# Tuning a minibinder against chorismate mutase

The target, a chorismate mutase from Bacteroidota: MKLYSRTLFLFSTCLLSHAMLFAQETTPKAPDSSLNTLQINRKKIDSLDKQLMRLIGEREIAVREIGIYKAKNNIPPLQAGRFRQVLEKSIIAGEKEGLSANFVTEMMNAIHKESLRIEDEIKLKFHGK

The starting design, a 63-residue minibinder: MDFDEFLRTLSDDELMQLLRYFMKYLEPDDIEGNRKFVAALEIYRERNPGDEEGEEIKRQASF

Computed backbone of the complex, before any changes:
């Protein structure tokens, strides 16, 4: 029964001009330890971006394992419509998170392009032998 | 005549129509169908090295 009331943190509008004057007249400010909505959400975004990079990296590991498995089991290295299937699933998942289909499409294309770049880089490392 | 021989009788336009059919209708887990898809794509790309549509099909069928 903890009430978050954003109005509890508001200074009265009739005191706003006085608060600005006091801020000018008082002592040099100690480091501001209070967290505001901007600072809280910027830190949250930074944390989420790190997690996002980690998840994409894990996805790339899974992509490599698929390639290895296909080679070991005589499964064709290419499968028609494969990326369309992945994209369709991603659009459905993104919709549940409130993401537009256009955004998910652009994001998944960029991720796929990176997967292709990594695959080419691996082939180059082993080609010279 | 086996399937690879049949594919080599097709024109580039016919090969591309077949590739588009595979991309639209072939299930990714159809092993034999995808062997045919790969064979058709390899022939097309041999005949048309660097063709952008052939390269895009390869990219879309990866992973």
């Amino acid at each position: 029964m903890k009430l978050y009331s954003r109005t509890l943190f508001l200074f009265s509008t009739c005191l706003l001009s006085h608060a600005m004057l006091f801020a000018q007249e008082t002592t040099p400010k100690a480091p501001d330890s209070s967290l505001n909505t901007l600072q809280i959400n910027r830190k949250k975004i930074d944390s989420l971006d790190k997690q996002l990079m980690r998840l994409i990296g894990e996805r790339e590991i899974a992509v490599r394992e698929i390639g290895i498995y296909k080679a070991k089991n005589n499964i064709p290295p290419l499968q028609a419509g494969r990326f369309r299937q992945v994209l369709e699933k991603s659009i459905i998942a993104g919709e549940k998170e409130g993401l537009s289909a256009n955004f998910v499409t652009e994001m998944m294309n960029a991720i796929h392009k990176e997967s292709l770049r990594i695959e080419d880089e691996i082939k180059l490392k082993f080609h010279g032998k | 005549m086996d399937f690879d021989e049949f594919l080599r009788t097709l024109s580039d336009d016919e090969l591309m129509q077949l590739l588009r059919y595979f991309m639209k209708y072939l299930e990714p887990d159809d092993i034999e169908g995808n062997r045919k898809f790969v064979a058709a794509l390899e022939i097309y790309r041999e005949r048309n090295p660097g063709d952008e549509e052939g390269e895009e099909i390869k990219r879309q069928a990866s992973f």

The site centered on a target loop running from N74 to G81, with hydrophobic side chains at I75, P76, P77 and L78. Nearby target helices supplied more nonpolar surface (V63, I66, F83, L116) among polar and charged residues (R82, H112, K113, E119, D120).

All structures and binding effects were computed by a model, with none measured. The starting design had no reliable predicted position on the target. A script chose the mutations, building each mutant from the best design so far.

## 1. M23Q, P28T, A61T

This mutant put polar side chains into the binder's helix 2, the following loop and helix 4, where no contacts could be assigned. The predicted effect was negative. The mutant had no dependable pose either, so contacts could not explain why.

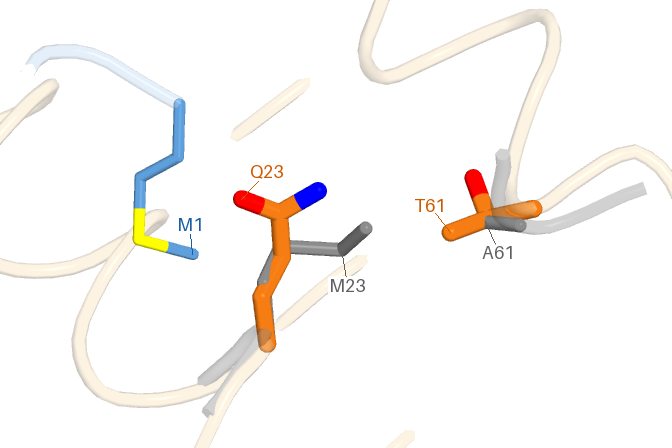
Binder mutations A61T and M23Q are overlaid near target M1, with old side chains in gray, new ones in orange and target residues in blue. These views use one predicted model apiece and draw its polar contacts as dashes; the description keeps to bonds found in a majority of the models.

## 2. L26M, F37Y, R59H

Binder L26 sat in a loop, F37 in helix 3 and R59 in helix 4, all without known partners. Changing them had a negative predicted effect, and the binder's placement stayed uncertain.

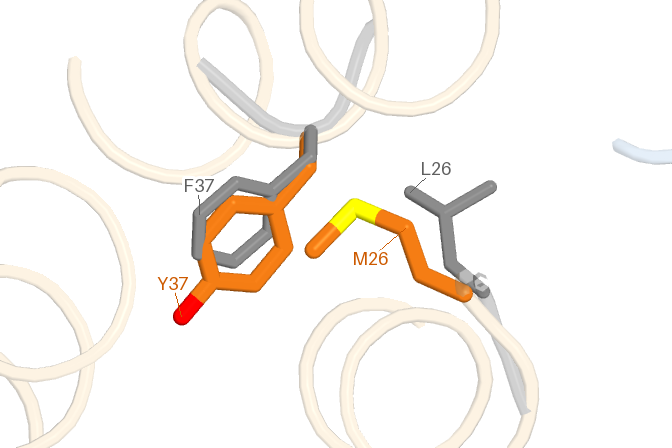
An overlay shows F37Y and L26M, with no target residue near enough to draw.

## 3. F22L, D29N, F63M

The binder traded aromatic rings in helix 2 and at its C-terminus for more flexible side chains, and lost a loop charge. None of the old residues had defined contacts. The prediction came out negative, again with no interface to interpret.

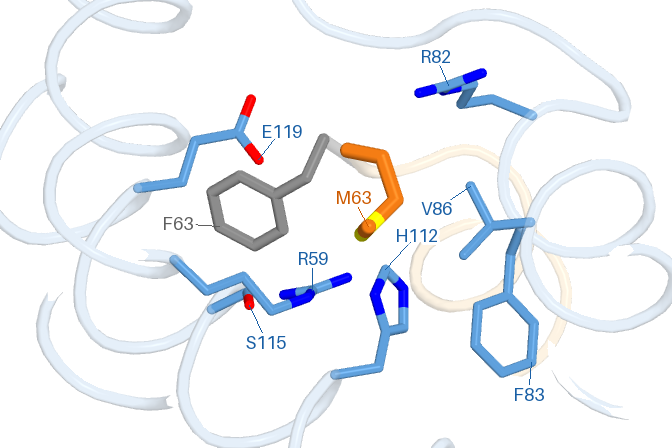
F63M is shown with target residues including R82, F83, V86 and H112.

## 4. K24R, R35N, Q60H

These were polar-for-polar exchanges in helices 2, 3 and 4 of the still unplaced binder. Their predicted effect was negative, and no trustworthy pose emerged.

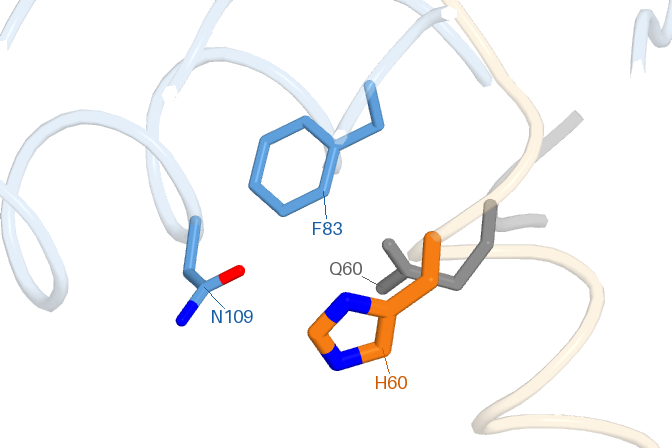
Q60H appears beside target F83 and N109.

## 5. M23F, Q60K, A61I

Bulkier hydrophobic residues entered binder helices 2 and 4, along with a lysine, at positions with no established contacts. The result was a negative predicted effect. Extra nonpolar surface here did not settle the binder onto the target.

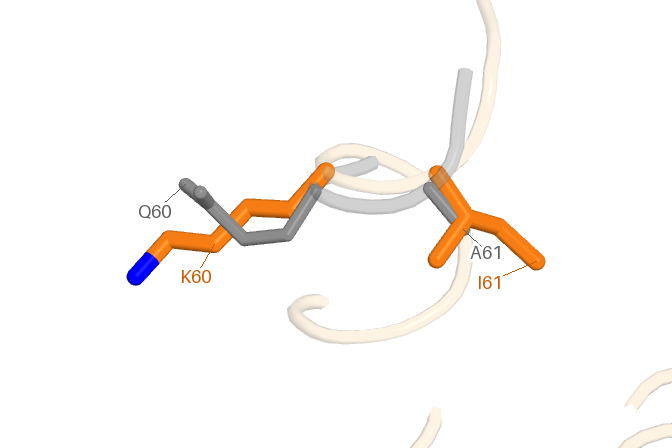
Q60K and A61I are overlaid, with no target residue within drawing distance.

## 6. K24T, N34F, F37L

Binder helix 2 lost a lysine, while helix 3 gained a ring at 34 and gave one up at 37. The old residues had no assignable partners. In the model the effect was negative, and the pose remained unresolved.

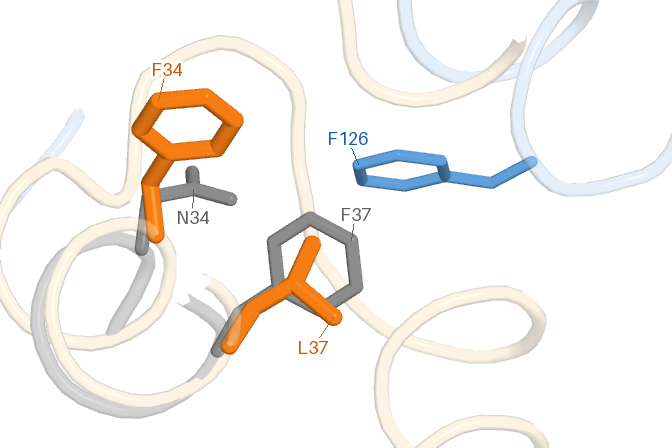
An overlay shows N34F and F37L with target F126.

## 7. K24D, D29S, F37I

This mutant reversed a charge in binder helix 2, removed one from a loop and shrank a helix 3 side chain, none with known contacts. The predicted effect was negative, with no reliable structure to suggest a cause.

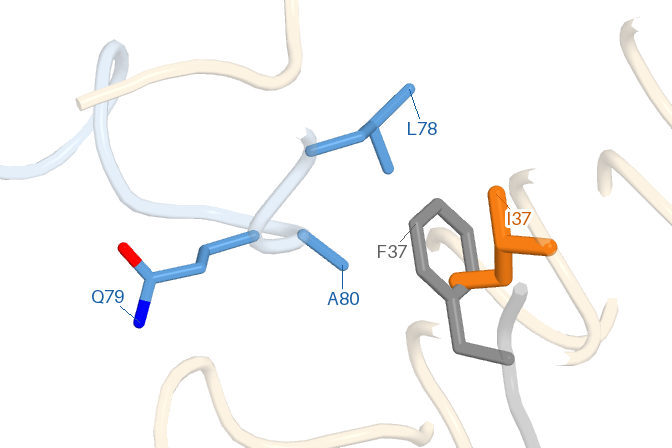
F37I is drawn with target L78, Q79 and A80.

## 8. R35F, R59F

Two binder arginines without defined partners, in helices 3 and 4, became phenylalanines. The predicted effect was positive, and this mutant replaced the start as the best design so far.

The binder now had a clear pose. Its F35 lay against target N74, I75 and P76. Its F59 nestled among target F83, N109, H112, K113 and L116, and its backbone hydrogen-bonded to H112. Flat, nonpolar rings probably suited these surfaces better than flexible, charged arginines, particularly next to the positive target K113. The mutations arrived together, so this comparison could not divide the credit.

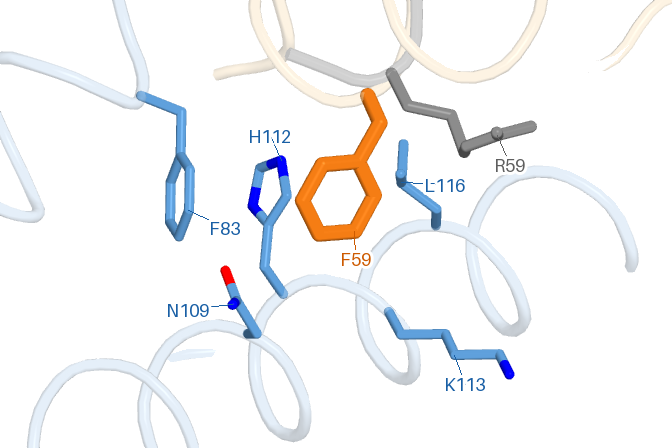
Binder R59F is shown among target F83, N109, H112, K113 and L116.

## 9. L26F, F59S, S62Q

Binder loop residues L26 and S62 touched target A80 and L116, respectively, while binder F59 occupied the patch around target F83 and H112. Replacing all three had a strongly negative predicted effect. The model could no longer place the binder. Serine likely left the ring's patch uncovered, although the two enlarged loop residues may also have interfered.

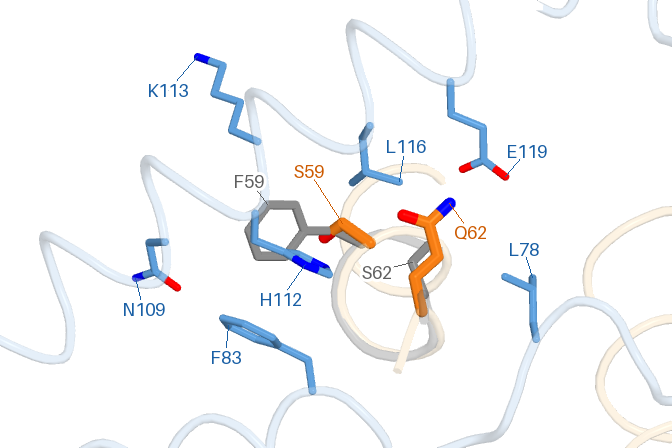
F59S and S62Q are overlaid near target L78, F83, H112 and L116.

## 10. F35R, V38T, F63L

In binder helix 3, F35 covered target N74 to P76 and V38 met target P77 and L78. The binder's terminal F63 touched target V63, H112 and S115, with a backbone hydrogen bond to R82. The predicted effect of changing them was negative.

A pose survived. Binder R35 hydrogen-bonded to the target N74 backbone, and T38 only grazed target P76 and L78. Binder L63 met target V63 and V86, its backbone now bonding to K70. Binder P28 lost target Q79, and binder K58 lost its salt bridge to target D120. A looser fit along the loop plausibly contributed.

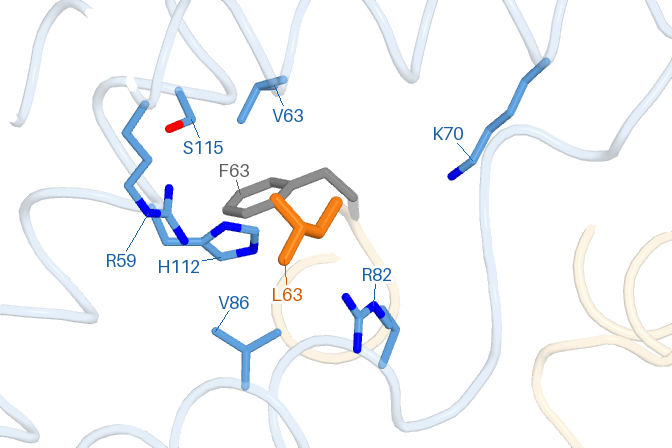
Binder F63L is drawn with target residues including V63, K70, R82 and V86.

## 11. F37K, F63E

Charges replaced binder F37, which rested on target L78 and A80, and binder F63, which lay against target V63, H112 and S115. The prediction was sharply negative, and the defined pose disappeared. Burying a charge means stripping away its water, a likely cost at either of these partly nonpolar patches.

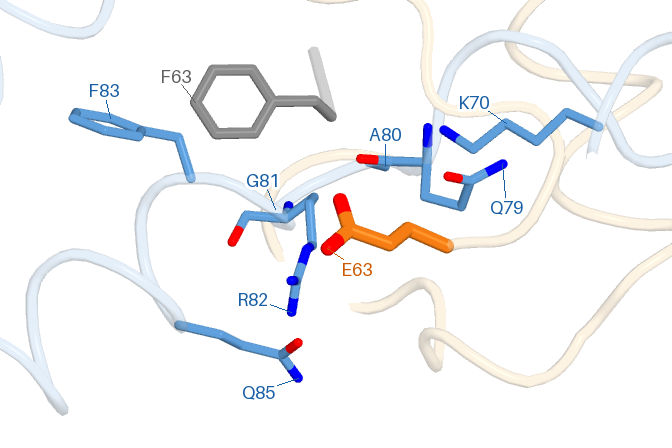
An overlay shows F63E near target K70, R82, F83 and Q85.

## 12. F35I, V38A, K58R

Binder F35 and V38 lined the target loop from N74 to L78, and K58 in helix 4 touched target L78 while pairing with D120. Together these mutations had a large negative predicted effect, leaving no dependable pose. Trimming two side chains that faced the same loop may have removed too much packing, though the arginine's role could not be separated.

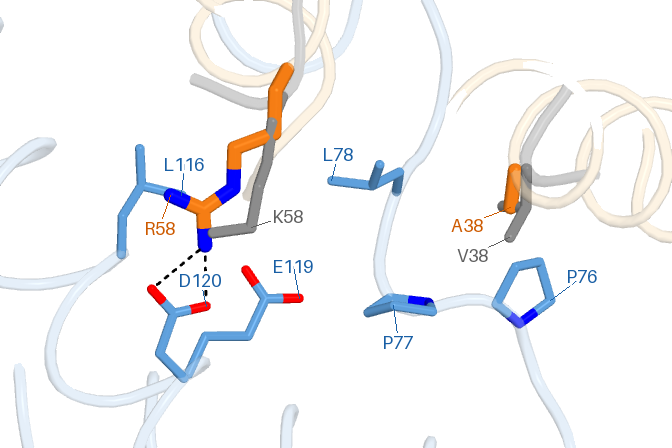
K58R and V38A appear with target P76, P77, L78, L116, E119 and D120.

## 13. F35Y, F59I, F63L

This mutant altered three binder phenylalanines: F35 on the target loop, F59 by target F83 and F63 by target V63. The predicted effect was strongly negative. The binder's position became uncertain, perhaps because branched aliphatic side chains could not cover what the rings at 59 and 63 had. The added hydroxyl at 35 was another possible cause.

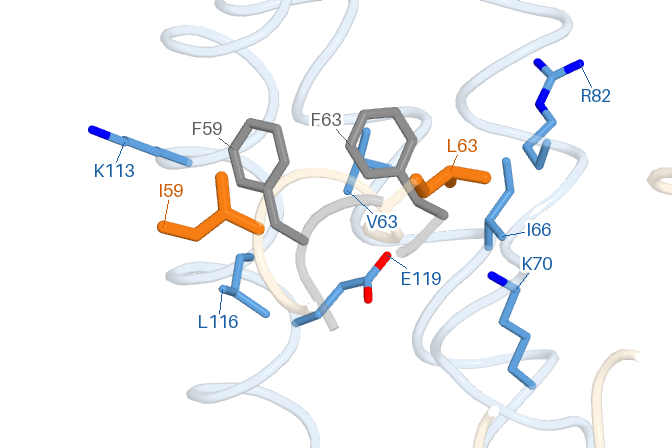
F63L and F59I are shown with target residues including V63, I66, K113 and L116.

## 14. I31N, F37L, V38T

All three positions lay in binder helix 3. I31 touched target I75 and P76, F37 touched target L78 and A80, and V38 touched target P77 and L78. The effect was predicted to be positive, and all three mutations were carried forward.

Binder N31 kept target P76, and L37 kept target A80. Binder T38 preserved valine's packing and added a hydrogen bond to the target L78 backbone. Threonine has nearly valine's shape plus a hydroxyl, which could suit a loop with exposed backbone. Yet V38T made no such bond in mutant 10, so its value probably depended on its neighbors.

Elsewhere, binder L41 reached target L78, and binder P28 exchanged packing on target Q79 for a backbone hydrogen bond. Binder L26 and S62 lost their contacts, and binder K58 came close to the like-charged target K123.

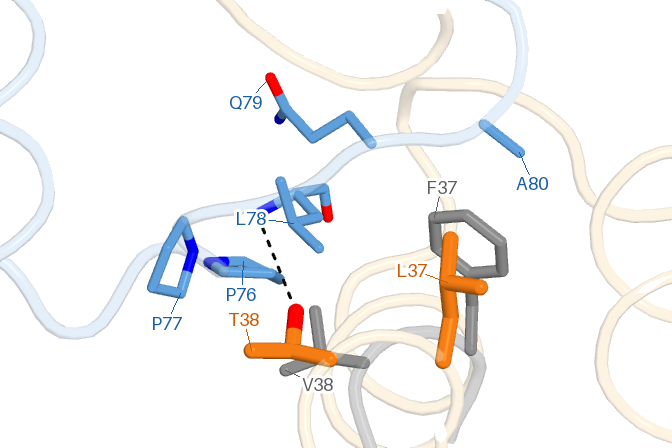
V38T and F37L are drawn along target P76, P77, L78, Q79 and A80.

## 15. E27S, K58Y, F63Y

Binder loop residue E27 only brushed target A80, and K58 paired with target D120 while sitting near K123. Binder F63 by now contacted target V63, H112, S115, L116 and E119. With a positive predicted effect, this mutant became the best design so far.

Binder Y58 lay against target L78, L116 and D120 and hydrogen-bonded to D120. Tyrosine plausibly helped by keeping a polar link, adding packing and removing the repulsion from target K123. Binder Y63 touched target V63, I66, L116 and E119 and retained the backbone bond to R82. Binder S62 regained target L116, while S27 stayed marginal. No mutation was tested alone.

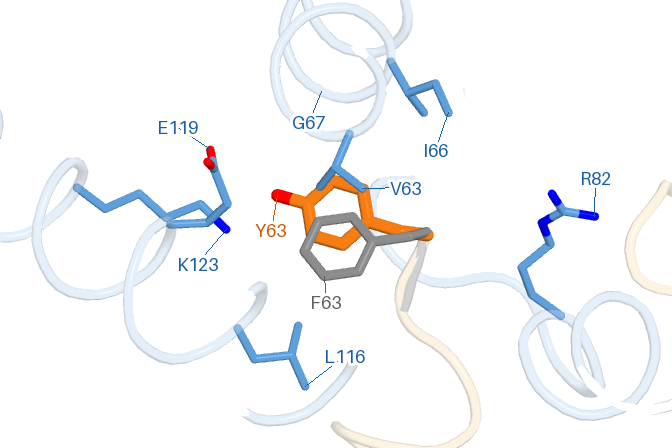
Binder F63Y appears among target V63, I66, R82, L116 and E119.

## 16. D2S, F35R, F59I

Binder D2, near the N-terminus, had no lasting contact, whereas F35 covered the target loop and F59 the patch around target H112. The predicted effect was heavily negative, and no reliable pose remained. As in mutant 13, isoleucine seemed a poor substitute at 59, suggesting that shape mattered as well as hydrophobicity.

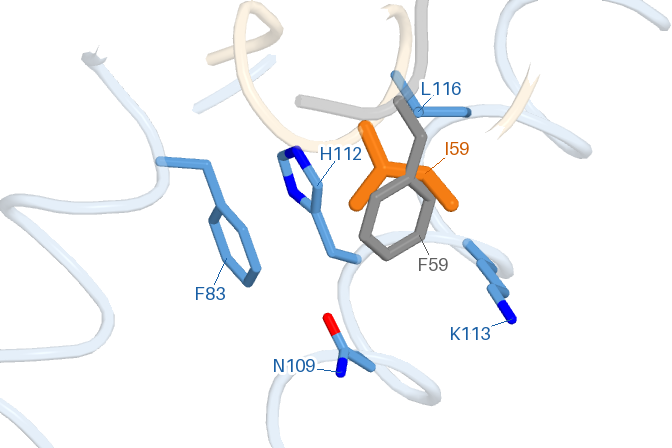
F59I is shown with target F83, N109, H112, K113 and L116.

## 17. F35R, Y63L

Binder F35 rested on target N74, I75 and P76, and binder Y63 on target V63, I66, L116 and E119. Exchanging both gave a negative predicted effect.

The binder stayed docked. Its R35 bonded to the target N74 backbone and touched P76, but did not pack against I75. Its L63 met target V63, V86 and H112 without the backbone bond to R82. As in mutant 10, the new contacts apparently did not make up for the two rings.

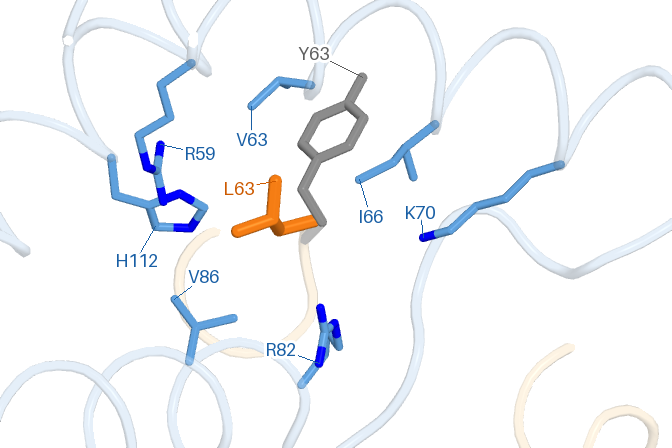
Binder Y63L is drawn near target V63, I66, R82, V86 and H112.

## 18. F35R, I43L, F59R

The original arginines replaced binder F35, on the target loop, and F59, beside target H112 and K113. Binder I43 in helix 3, which had no persistent contact, became leucine. The prediction was strongly negative, and the pose was lost. Since mutants 10 and 17 stayed docked with R35, the likeliest cause was trading the ring at 59 for a positive charge near target K113.

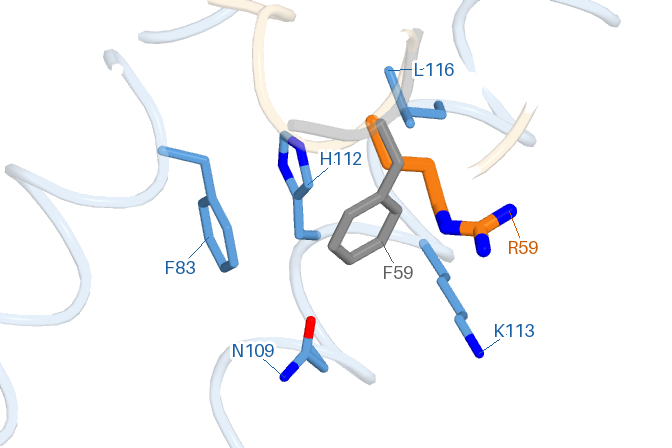
F59R appears among target F83, N109, H112, K113 and L116.

## 19. Y21S, N31D, E52P

Binder Y21 in helix 2 and E52 in helix 4 made no consistent contact, while N31 touched target P76. The predicted effect was positive, and the mutations were kept.

Binder D31 still touched target P76, S21 and P52 stayed off the interface, and binder P28 lost its backbone bond to target Q79. These contacts did not explain the gain.

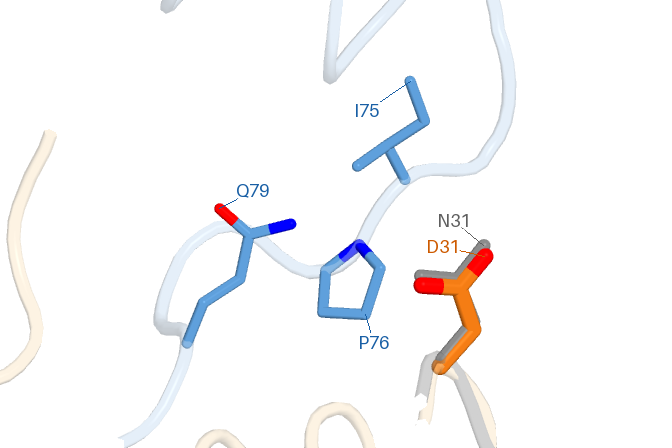
N31D is shown beside target I75, P76 and Q79.

## The best design and what the target wants

Mutant 19 was the best design overall: MDFDEFLRTLSDDELMQLLRSFMKYLSPDDDEGNFKLTAALEIYRERNPGDPEGEEIYFQASY

It carried Y21S, E27S, I31D, R35F, F37L, V38T, E52P, K58Y, R59F and F63Y. Its predicted binding was far better than the start's, with a confidently modelled interface.

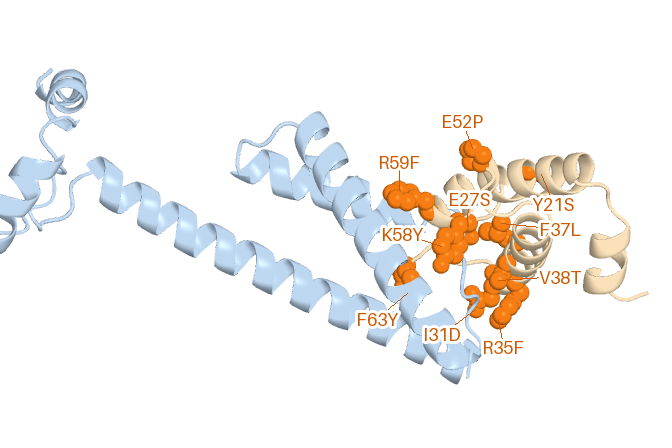
The whole final complex shows the target in pale blue and the binder in pale orange, with side chains that differ from the start as orange spheres.

The predictions favored a binder that held the target's helices with an aromatic C-terminal segment. Phenylalanine at binder position 59, against target F83, H112 and L116, had the strongest support: every mutant that replaced it lost its pose, though each had other mutations too. Tyrosine was favored at 58, where it combined packing with a bond to target D120, and an aromatic ring at 63, against target V63. The backbones of binder Q60 and A61 also paired with those of target F83 and Q79.

Along the target loop, the predictions favored phenylalanine at binder position 35, over target I75 and P76, and threonine at 38, bonding to the target L78 backbone. Binder N34 bonded to the target A80 backbone, and binder leucines at 37 and 41 added nonpolar support.

The predictions disfavored combinations that put small, aliphatic or charged residues at binder positions 35, 59 or 63, a lysine at 37 or an alanine at 38. In the model, this target wanted rings over its nonpolar patches, with hydroxyl groups where a hydrogen-bond partner lay within reach.